# Reshaping an antibody against PrtN

A helical stretch and its neighbouring loops made up the surface of pyocin activator protein PrtN that this binder covered. The binder was an antibody Fv, with its heavy and light chains each numbered sequentially. All structures and binding effects here were computed, not measured.

Target sequence: MNTLFLLMAQYNGQVIIPLGQVCRDYFTHLTPDMFQRKALAGQIKIPITRMESSQKSAKGIHLQDLAAYLDEQRAAAIKECNQLCA

Starting binder: VH: QVQLVESGGGVVRPGRSLRLSCAASGFTFSDAAMNWVRQAPGKGLEWVAYISDDGNEQYYRDSVKGRFTISRDDSKNTLYLQMNSLRTEDTAVYYCARSMPIEYRGVNYFFGMGVWGLGTTVTVSS VL: DIVMTQSPLSLSVTPGEPASISCRSSQSLSESKGPSLVDWYLQKPGHSPQLLIYLASNRASGVPDRFSGSGSGTEYTLKISRVEAEDVGVYYCMQSLEFPYTFGQGTKLEIK

This is the structural model for those sequences.
């Protein structure tokens, strides 16, 4: 869980990070709208958290889910690096 | 009842500008994302531009980036497309199209273009 | 850009017979369990396009149940179980996963 603690430090203990901020920090090539489309399609495997069911409801990413995603990306990168260096 | 009506098309020479308007009625305009789609004579559909419901995100096809600007005025229920530096390949019928939120697994997304206007013709010729 | 490739590009069908139109994307539009961000449109002669199918398989309001959509990944299909005279026109698939949105080339459906 080292990634989760680093994220807590980055976000000052905020549990749900606004989707715009997550995109600015970790998905700089995506807007919130495009992030949501890719998440819906299963290409970015991070749950999107809403505070209510309305269309205009604030949306964010739970720190645990972001940490899990970053750990998965790191694991995939390590595997690729090992394959290229073998 | 739900209706989109385009206007502002015409015949212009290359390098000139036109502004297209799309008047919306019969729905809450501020709840919808909006699109421009064009169709050259005898050709297929080509997406041109998108603007989000709050107007904060705009996207363009590469061939019109820097020349076309999509905008909206929610107080007038009107979508715009400012087309500058027009080229002969911009000749087409231009449709405005509404993307309403579609609920899927408890999440609303702006997919599909469920309502289309009648189109306005833009001809760019020497 | 994601390329959408339709086949066939032209189709003549006897009334009452089925028709099938396929659309292939240059990259995956979904995971196996997620929805596919693919729409199908019909443009009848002299008319604006109309939405038939969204998210690969959902019929738009007012669309007859003889129309159905299916597919995942890179392969998508629109089926008409029994073609009627009013189904004449050009059918387009479109992906909305990434900007720019991209259409297939169109499939012209005619009655024999």
């Amino acid at each position: 869980m080292n990634t989760l603690f680093l994220l807590m430090a980055q976000y000052n203990g905020q549990v749900i990070i606004p989707l715009g901020q997550v995109c600015r920090d970790y998905f700089t090539h995506l807007t919130p709208d495009m992030f949501q489309r890719k998440a819906l399609a299963g290409q970015i495997k991070i749950p999107i958290t809403r505070m209510e069911s309305s269309q205009k409801s604030a949306k964010g990413i739970h720190l645990q889910d972001l940490a899990a995603y970053l750990d998965e990306q790191r694991a995939a990168a390590i595997k690729e690096c090992n394959q290229l260096c073998a | 009842q739900v209706q989109l009506v385009e206007s502002g098309g015409g015949v212009v020479r290359p390098g000139r500008s036109l502004r297209l308007s799309c008047a919306a009625s019969g729905f809450t305009f501020s709840d919808a994302a909006m699109n421009w789609v064009r169709q050259a004579p005898g050709k297929g559909l080509e997406w041109v531009a998108y603007i989000s419901d709050d107007g904060n995100e705009q996207y363009y096809r590469d061939s019109v980036k820097g020349r076309f600007t999509i905008s909206r005025d929610d107080s007038k229920n009107t979508l715009y497309l400012q087309m500058n530096s027009l080229r002969t390949e911009d000749t087409a019928v231009y449709y405005c199209a509404r993307s309403m939120p579609i609920e899927y697994r408890g999440v609303n997304y702006f997919f599909g273009m469920g309502v289309w206007g009648l189109g306005t013709t833009v001809t760019v010729s020497s | 850009d994601i390329v959408m490739t339709q086949s066939p590009l032209s189709l003549s069908v006897t009334p009452g017979e089925p028709a099938s139109i396929s659309c292939r994307s240059s990259q995956s539009l979904s995971e196996s369990k997620g929805p596919s961000l693919v729409d199908w449109y019909l443009q009848k002669p002299g008319h604006s396009p109309q939405l038939l199918i969204y998210l690969a398989s959902n019929r738009a309001s007012g669309v007859p149940d003889r129309f159905s959509g299916s597919g995942s990944g890179t392969e998508y299909t629109l089926k008409i179980s029994r073609v009627e005279a009013e189904d004449v026109g050009v059918y387009y698939c479109m992906q909305s996963l990434e900007f720019p949105y991209t259409f297939g080339q169109g499939t012209k459906l005619e009655i024999k």

At each step, a script made replacements in the working design, the best one so far.

## Step 1: heavy N108P, light S30G

Heavy Asn108 and light Ser30 had no assignable contacts, as the starting binder could not be placed reliably. Predicted affinity after the replacements stood above that of the start, and both were kept. Pro108 rested against target Arg50, while Gly30 grazed target Ala41. Proline may have stiffened heavy CDR3, though either change could have helped.

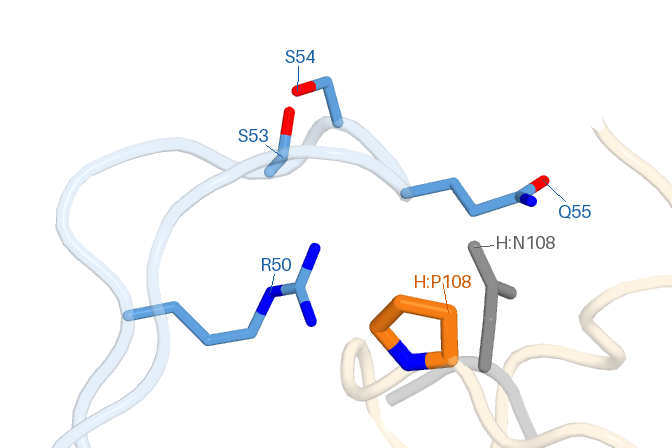
Heavy N108P (old side chain gray, new orange) with target Arg50, Ser53, Ser54 and Gln55 (blue). Here and below, any dashes link polar atoms that lie close in one sampled model; the text goes by what most predictions agree on, which may be fewer bonds.

## Step 2: heavy P101L and F110D, light K33D

Heavy Pro101 brushed target Gln55, heavy Phe110 lay against it and made a backbone hydrogen bond to target Arg37, and light Lys33 had no lasting partner. The replacements made the antibody bind better in the model and were carried forward.

Leu101 still brushed Gln55, Asp110 kept only the backbone bond, and light Asp33 stayed free. Heavy Tyr50, Glu103 and Val107 gained contacts with target Asp33, Arg50 and Ile48, respectively. Added negative charge plausibly suited this basic surface.

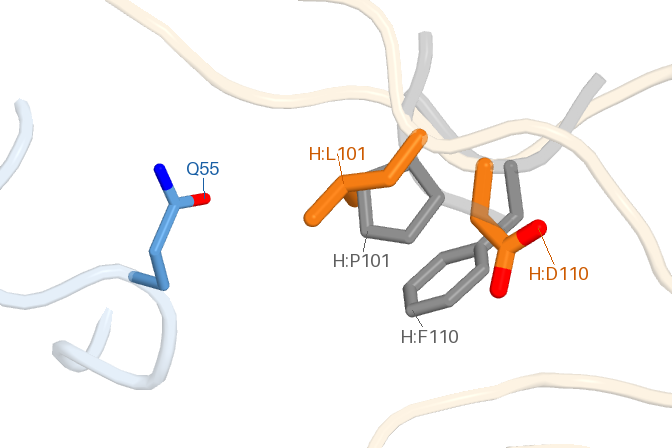
Heavy F110D and P101L with target Gln55.

## Step 3: heavy D31K and Y50N, light E31Y

Heavy Asp31 grazed target Lys56, heavy Tyr50 hydrogen-bonded to target Asp33, and light Glu31 skimmed target Ala41, Gly42 and Lys45. The modelled variant was seemingly a weaker binder and was dropped. Light Tyr31 hydrogen-bonded to target Ala41 and Gln43, but both new heavy residues lost contact, which probably outweighed that gain.

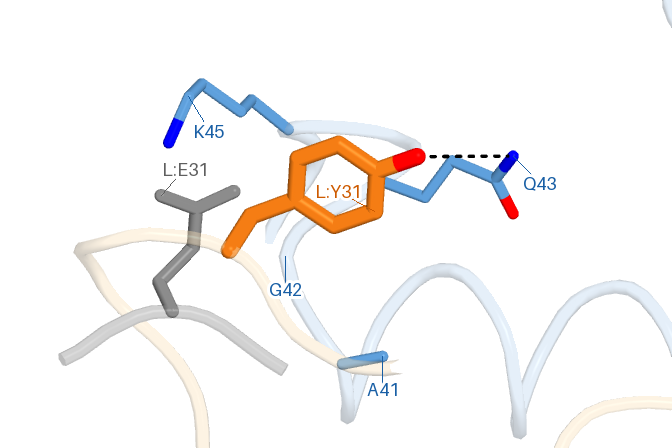
Light E31Y with target Ala41, Gly42, Gln43 and Lys45.

## Step 4: heavy D110T, light G30K

Heavy Asp110 had its backbone bond to target Arg37, and light Gly30 just reached target Ala41. Introducing the replacements sharply decreased predicted affinity, so neither stayed. No dependable binding arrangement remained. The shift toward positive charge, or crowding at light position 30, may have been responsible.

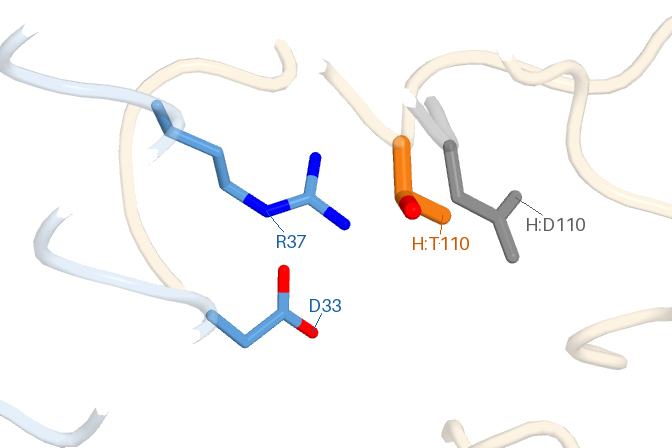
Heavy D110T, overlaid on the earlier pose, with target Asp33 and Arg37.

## Step 5: heavy F111S, light G30L and P35Y

Heavy Phe111 and light Gly30 lightly touched target Arg37 and Ala41, respectively, while light Pro35 sat against target Leu40. Grafting these changes onto the working design greatly loosened its computed grip, and they were discarded. The binder could no longer be placed with confidence, perhaps because light CDR1 had become too bulky.

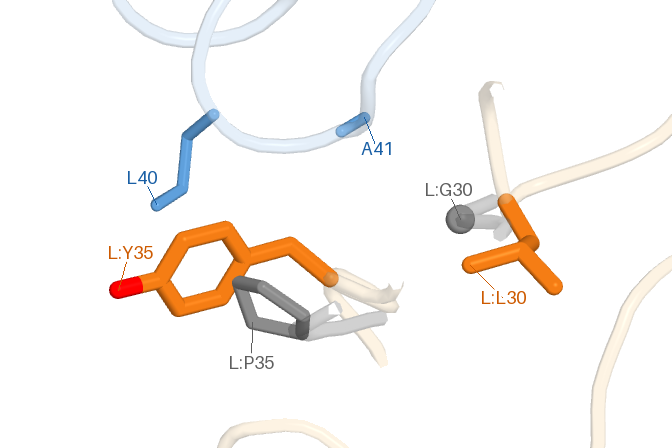
Light P35Y and G30L, overlaid on the earlier pose, with target Leu40 and Ala41.

## Step 6: light G30W and E31I

Light Gly30 and Glu31 made glancing contacts around target Ala41. The variant lost much of its predicted affinity and was rejected. Its placement was uncertain, again suggesting that the loop needed glycine's small size or flexibility.

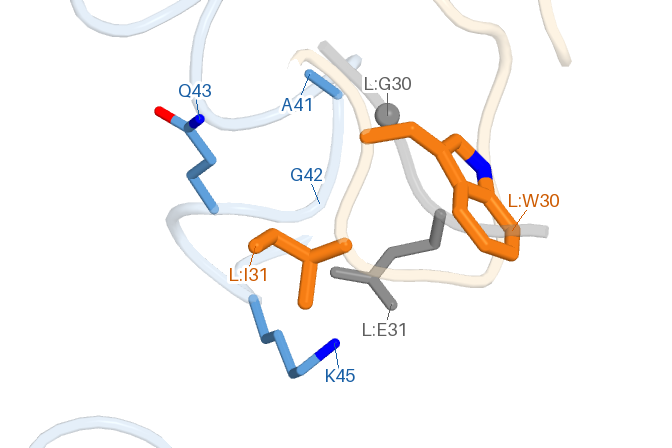
Light E31I and G30W with target Ala41, Gly42, Gln43 and Lys45.

## Step 7: heavy V107D

Heavy Val107 nestled against target Ile48 and Lys59. Computed affinity after the replacement fell below that of the working design, so valine stayed. Aspartate only grazed target Ile48 and Arg50. Despite the positive charges nearby, this spot apparently preferred nonpolar packing.

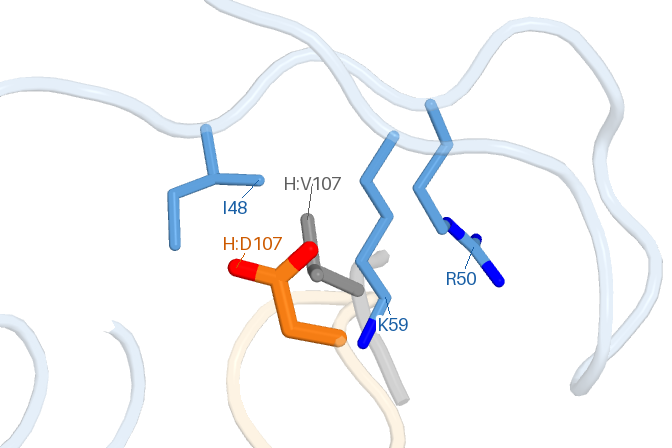
Heavy V107D with target Ile48, Arg50 and Lys59.

## Step 8: heavy L101F, light L29I

Heavy Leu101 brushed target Gln55, and light Leu29 brushed target Ala41. The pair made the antibody bind far worse in the model and was set aside. Yet Phe101 packed against Gln55, Ile29 remained marginal, and heavy Asp110 gained a salt bridge with target Arg37. Asp110 also approached the like-charged target Asp33, but the contacts did not clearly explain so large a loss.

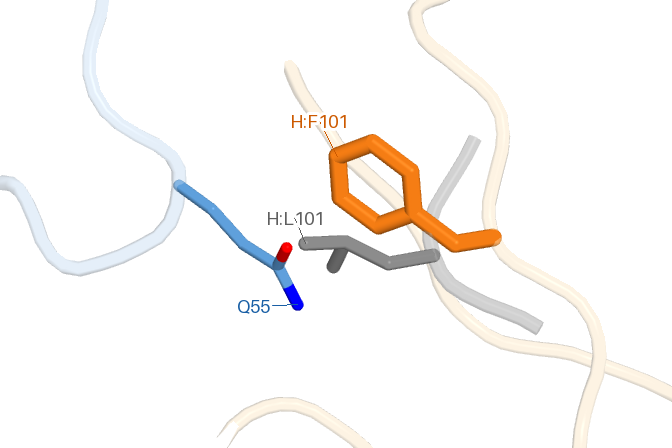
Heavy L101F with target Gln55.

## Step 9: light S96E

Light Ser96 made a backbone hydrogen bond to target Arg37. Modelled in the complex, the variant seemed a stronger binder and became the working design. Glu96 kept the same bond, so the benefit probably came from placing a negative charge near the arginine.

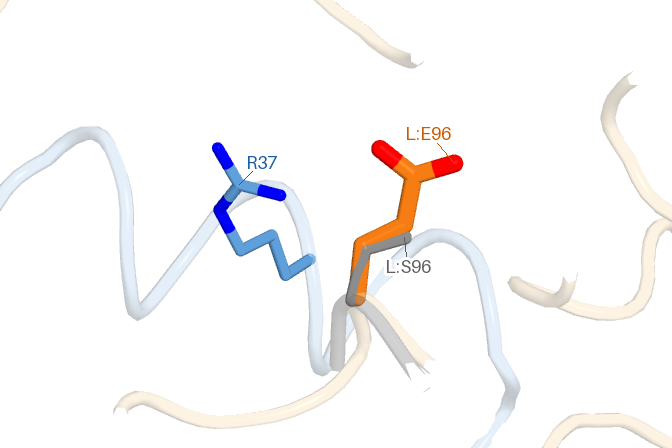
Light S96E with target Arg37.

## Step 10: light S32G and E96S

Light Ser32 had no stable contact, while light Glu96 bonded to target Arg37. Introducing the pair greatly decreased expected affinity, and it was dropped. Ser96 retained the backbone bond, but heavy Asp31, Leu101 and Pro108 lost contacts with target Lys56. Removing the charge likely hurt, although S32G may have contributed.

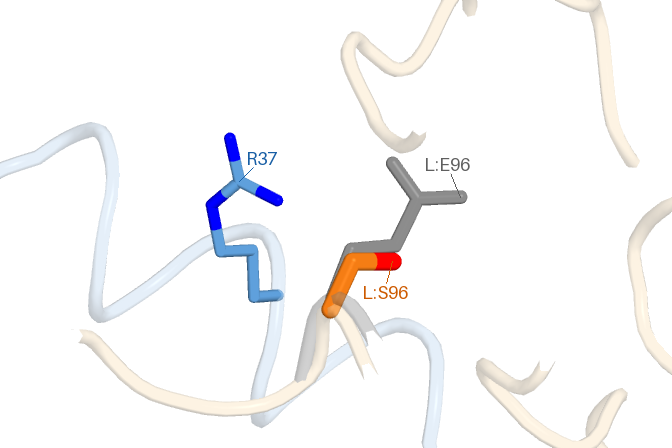
Light E96S with target Arg37.

## Step 11: heavy S52R and P108A

Heavy Ser52 skimmed target Asp33, while heavy Pro108 lay against target Arg50, Lys56 and Lys59. The replacements loosened the working design's predicted grip and were not kept. Arg52 formed a salt bridge with Asp33, but heavy Tyr50 lost its bond there. Ala108 preserved a backbone bond to Lys59 without proline's packing, a plausible cost.

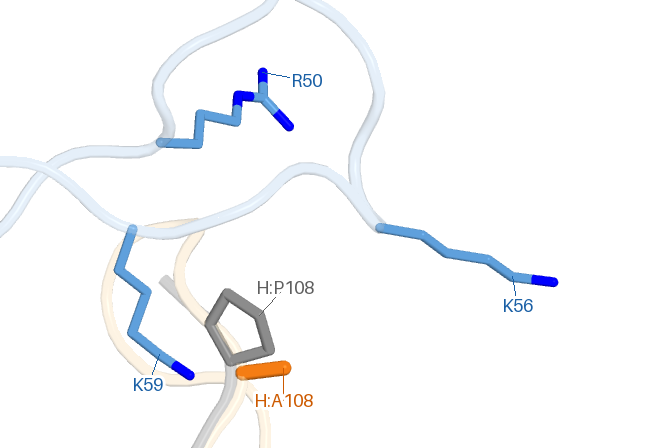
Heavy P108A with target Arg50, Lys56 and Lys59.

## Step 12: heavy Y59I and D110W

Heavy Tyr59 hydrogen-bonded to target Thr31 and leaned on target Met34, and heavy Asp110 by now formed a salt bridge with target Lys56. The variant lost affinity in the model and was rejected. Ile59 made no lasting contact, and Trp110 offered only a backbone bond to target Arg37. Either lost polar interaction could have mattered.

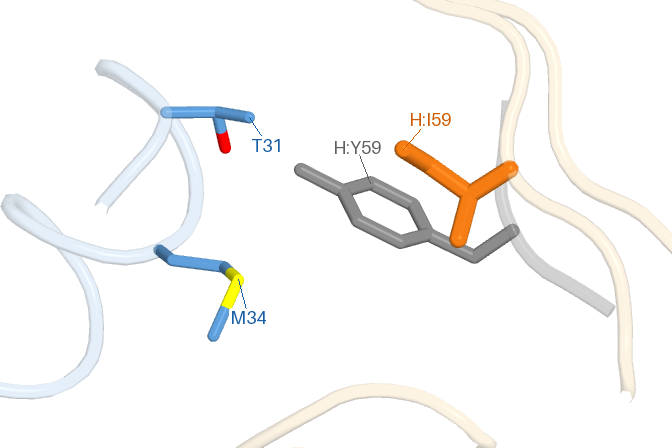
Heavy Y59I with target Thr31 and Met34.

## Step 13: heavy F111Y, light L97Y

Heavy Phe111 pressed against target Arg37 and Leu40, while light Leu97 skimmed target Arg37, Lys38, Ala41 and Gln43. Predicted affinity afterward stood below that of the working design, which was retained. Tyr97 gained packing and a hydrogen bond to Gln43, but Tyr111 packed only against Leu40, and light Glu31 lost a salt bridge with target Lys45. The contacts with basic residues were perhaps worth more.

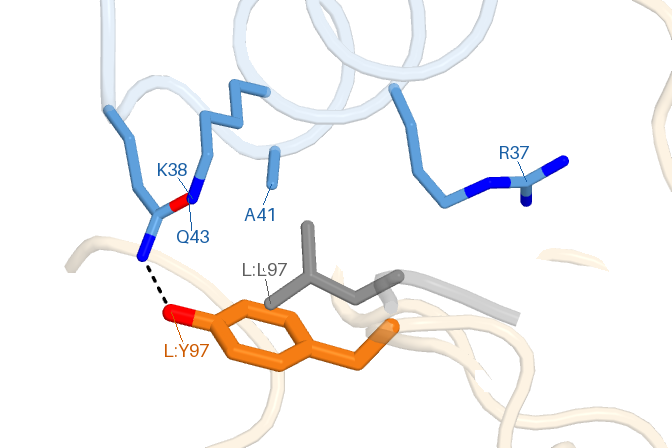
Light L97Y with target Arg37, Lys38, Ala41 and Gln43.

## Step 14: heavy S52I and F111V

Heavy Ser52 still grazed target Asp33, and heavy Phe111 rested on target Arg37 and Leu40. The replacements made the antibody bind better in the prediction, and both were adopted. Ile52 packed against Asp33, Val111 just reached Leu40, and heavy Tyr50 switched its hydrogen bond from Asp33 to Arg37. The smaller valine may have made room around the arginine, though neither change was tested alone.

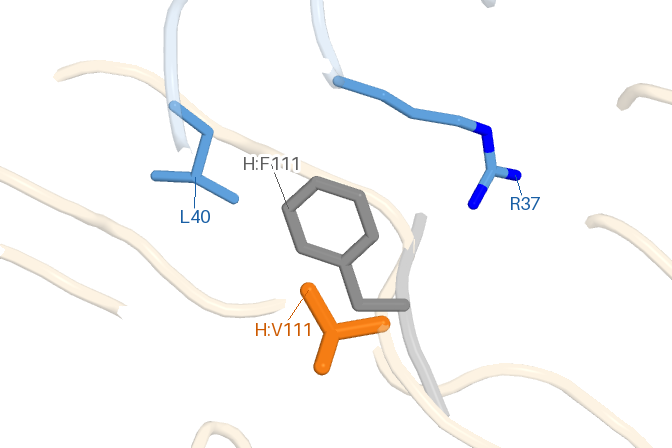
Heavy F111V with target Arg37 and Leu40.

## Step 15: heavy Y50L, light G30A and L37H

Heavy Tyr50 bonded to target Arg37, light Gly30 grazed target Ala41, and light Leu37 lay against target Arg37, Leu40 and Ala41. Grafting on the replacements greatly loosened the modelled grip, and none was kept. No reliable pose emerged, possibly because they removed a hydrogen bond, disturbed nonpolar packing and constrained the loop.

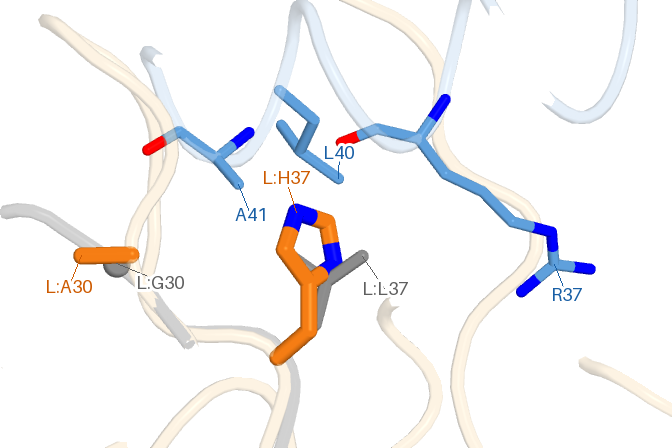
Light L37H and G30A, overlaid on the earlier pose, with target Arg37, Leu40 and Ala41.

## What PrtN wants from a binder

The best design came from step 14 and also carried the replacements from steps 1, 2 and 9. It was predicted to bind far better than the start, with moderate confidence in its interface.

Final binder: VH: QVQLVESGGGVVRPGRSLRLSCAASGFTFSDAAMNWVRQAPGKGLEWVAYIIDDGNEQYYRDSVKGRFTISRDDSKNTLYLQMNSLRTEDTAVYYCARSMLIEYRGVPYDVGMGVWGLGTTVTVSS VL: DIVMTQSPLSLSVTPGEPASISCRSSQSLGESDGPSLVDWYLQKPGHSPQLLIYLASNRASGVPDRFSGSGSGTEYTLKISRVEAEDVGVYYCMQELEFPYTFGQGTKLEIK

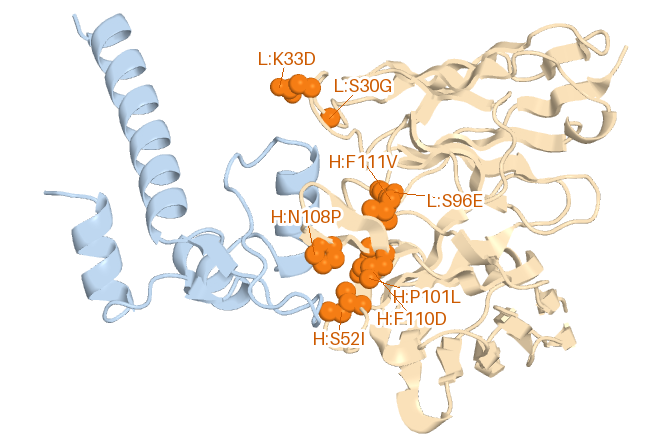
The final complex, with the target pale blue, the binder pale orange and changed side chains as orange spheres.

The predictions favored acidic side chains facing the target's basic ones. Light Glu96, Glu98 and Glu31 paired with target Arg37, Lys38 and Lys45, respectively. Heavy Glu103 met target Arg50, and heavy Asp53 and Asp110 met target Lys56. Arg37 was a hub, also hydrogen-bonded by heavy Tyr50 and light Tyr101.

They also favored nonpolar packing at heavy Val107, Pro108 and Ile52 and light Leu37, with tyrosine at heavy position 59. They argued against aspartate at heavy 107 and against trading established polar contacts for bulk. Glycine looked safest at light 30: every variant that replaced it lost a reliable pose, though each carried other changes too.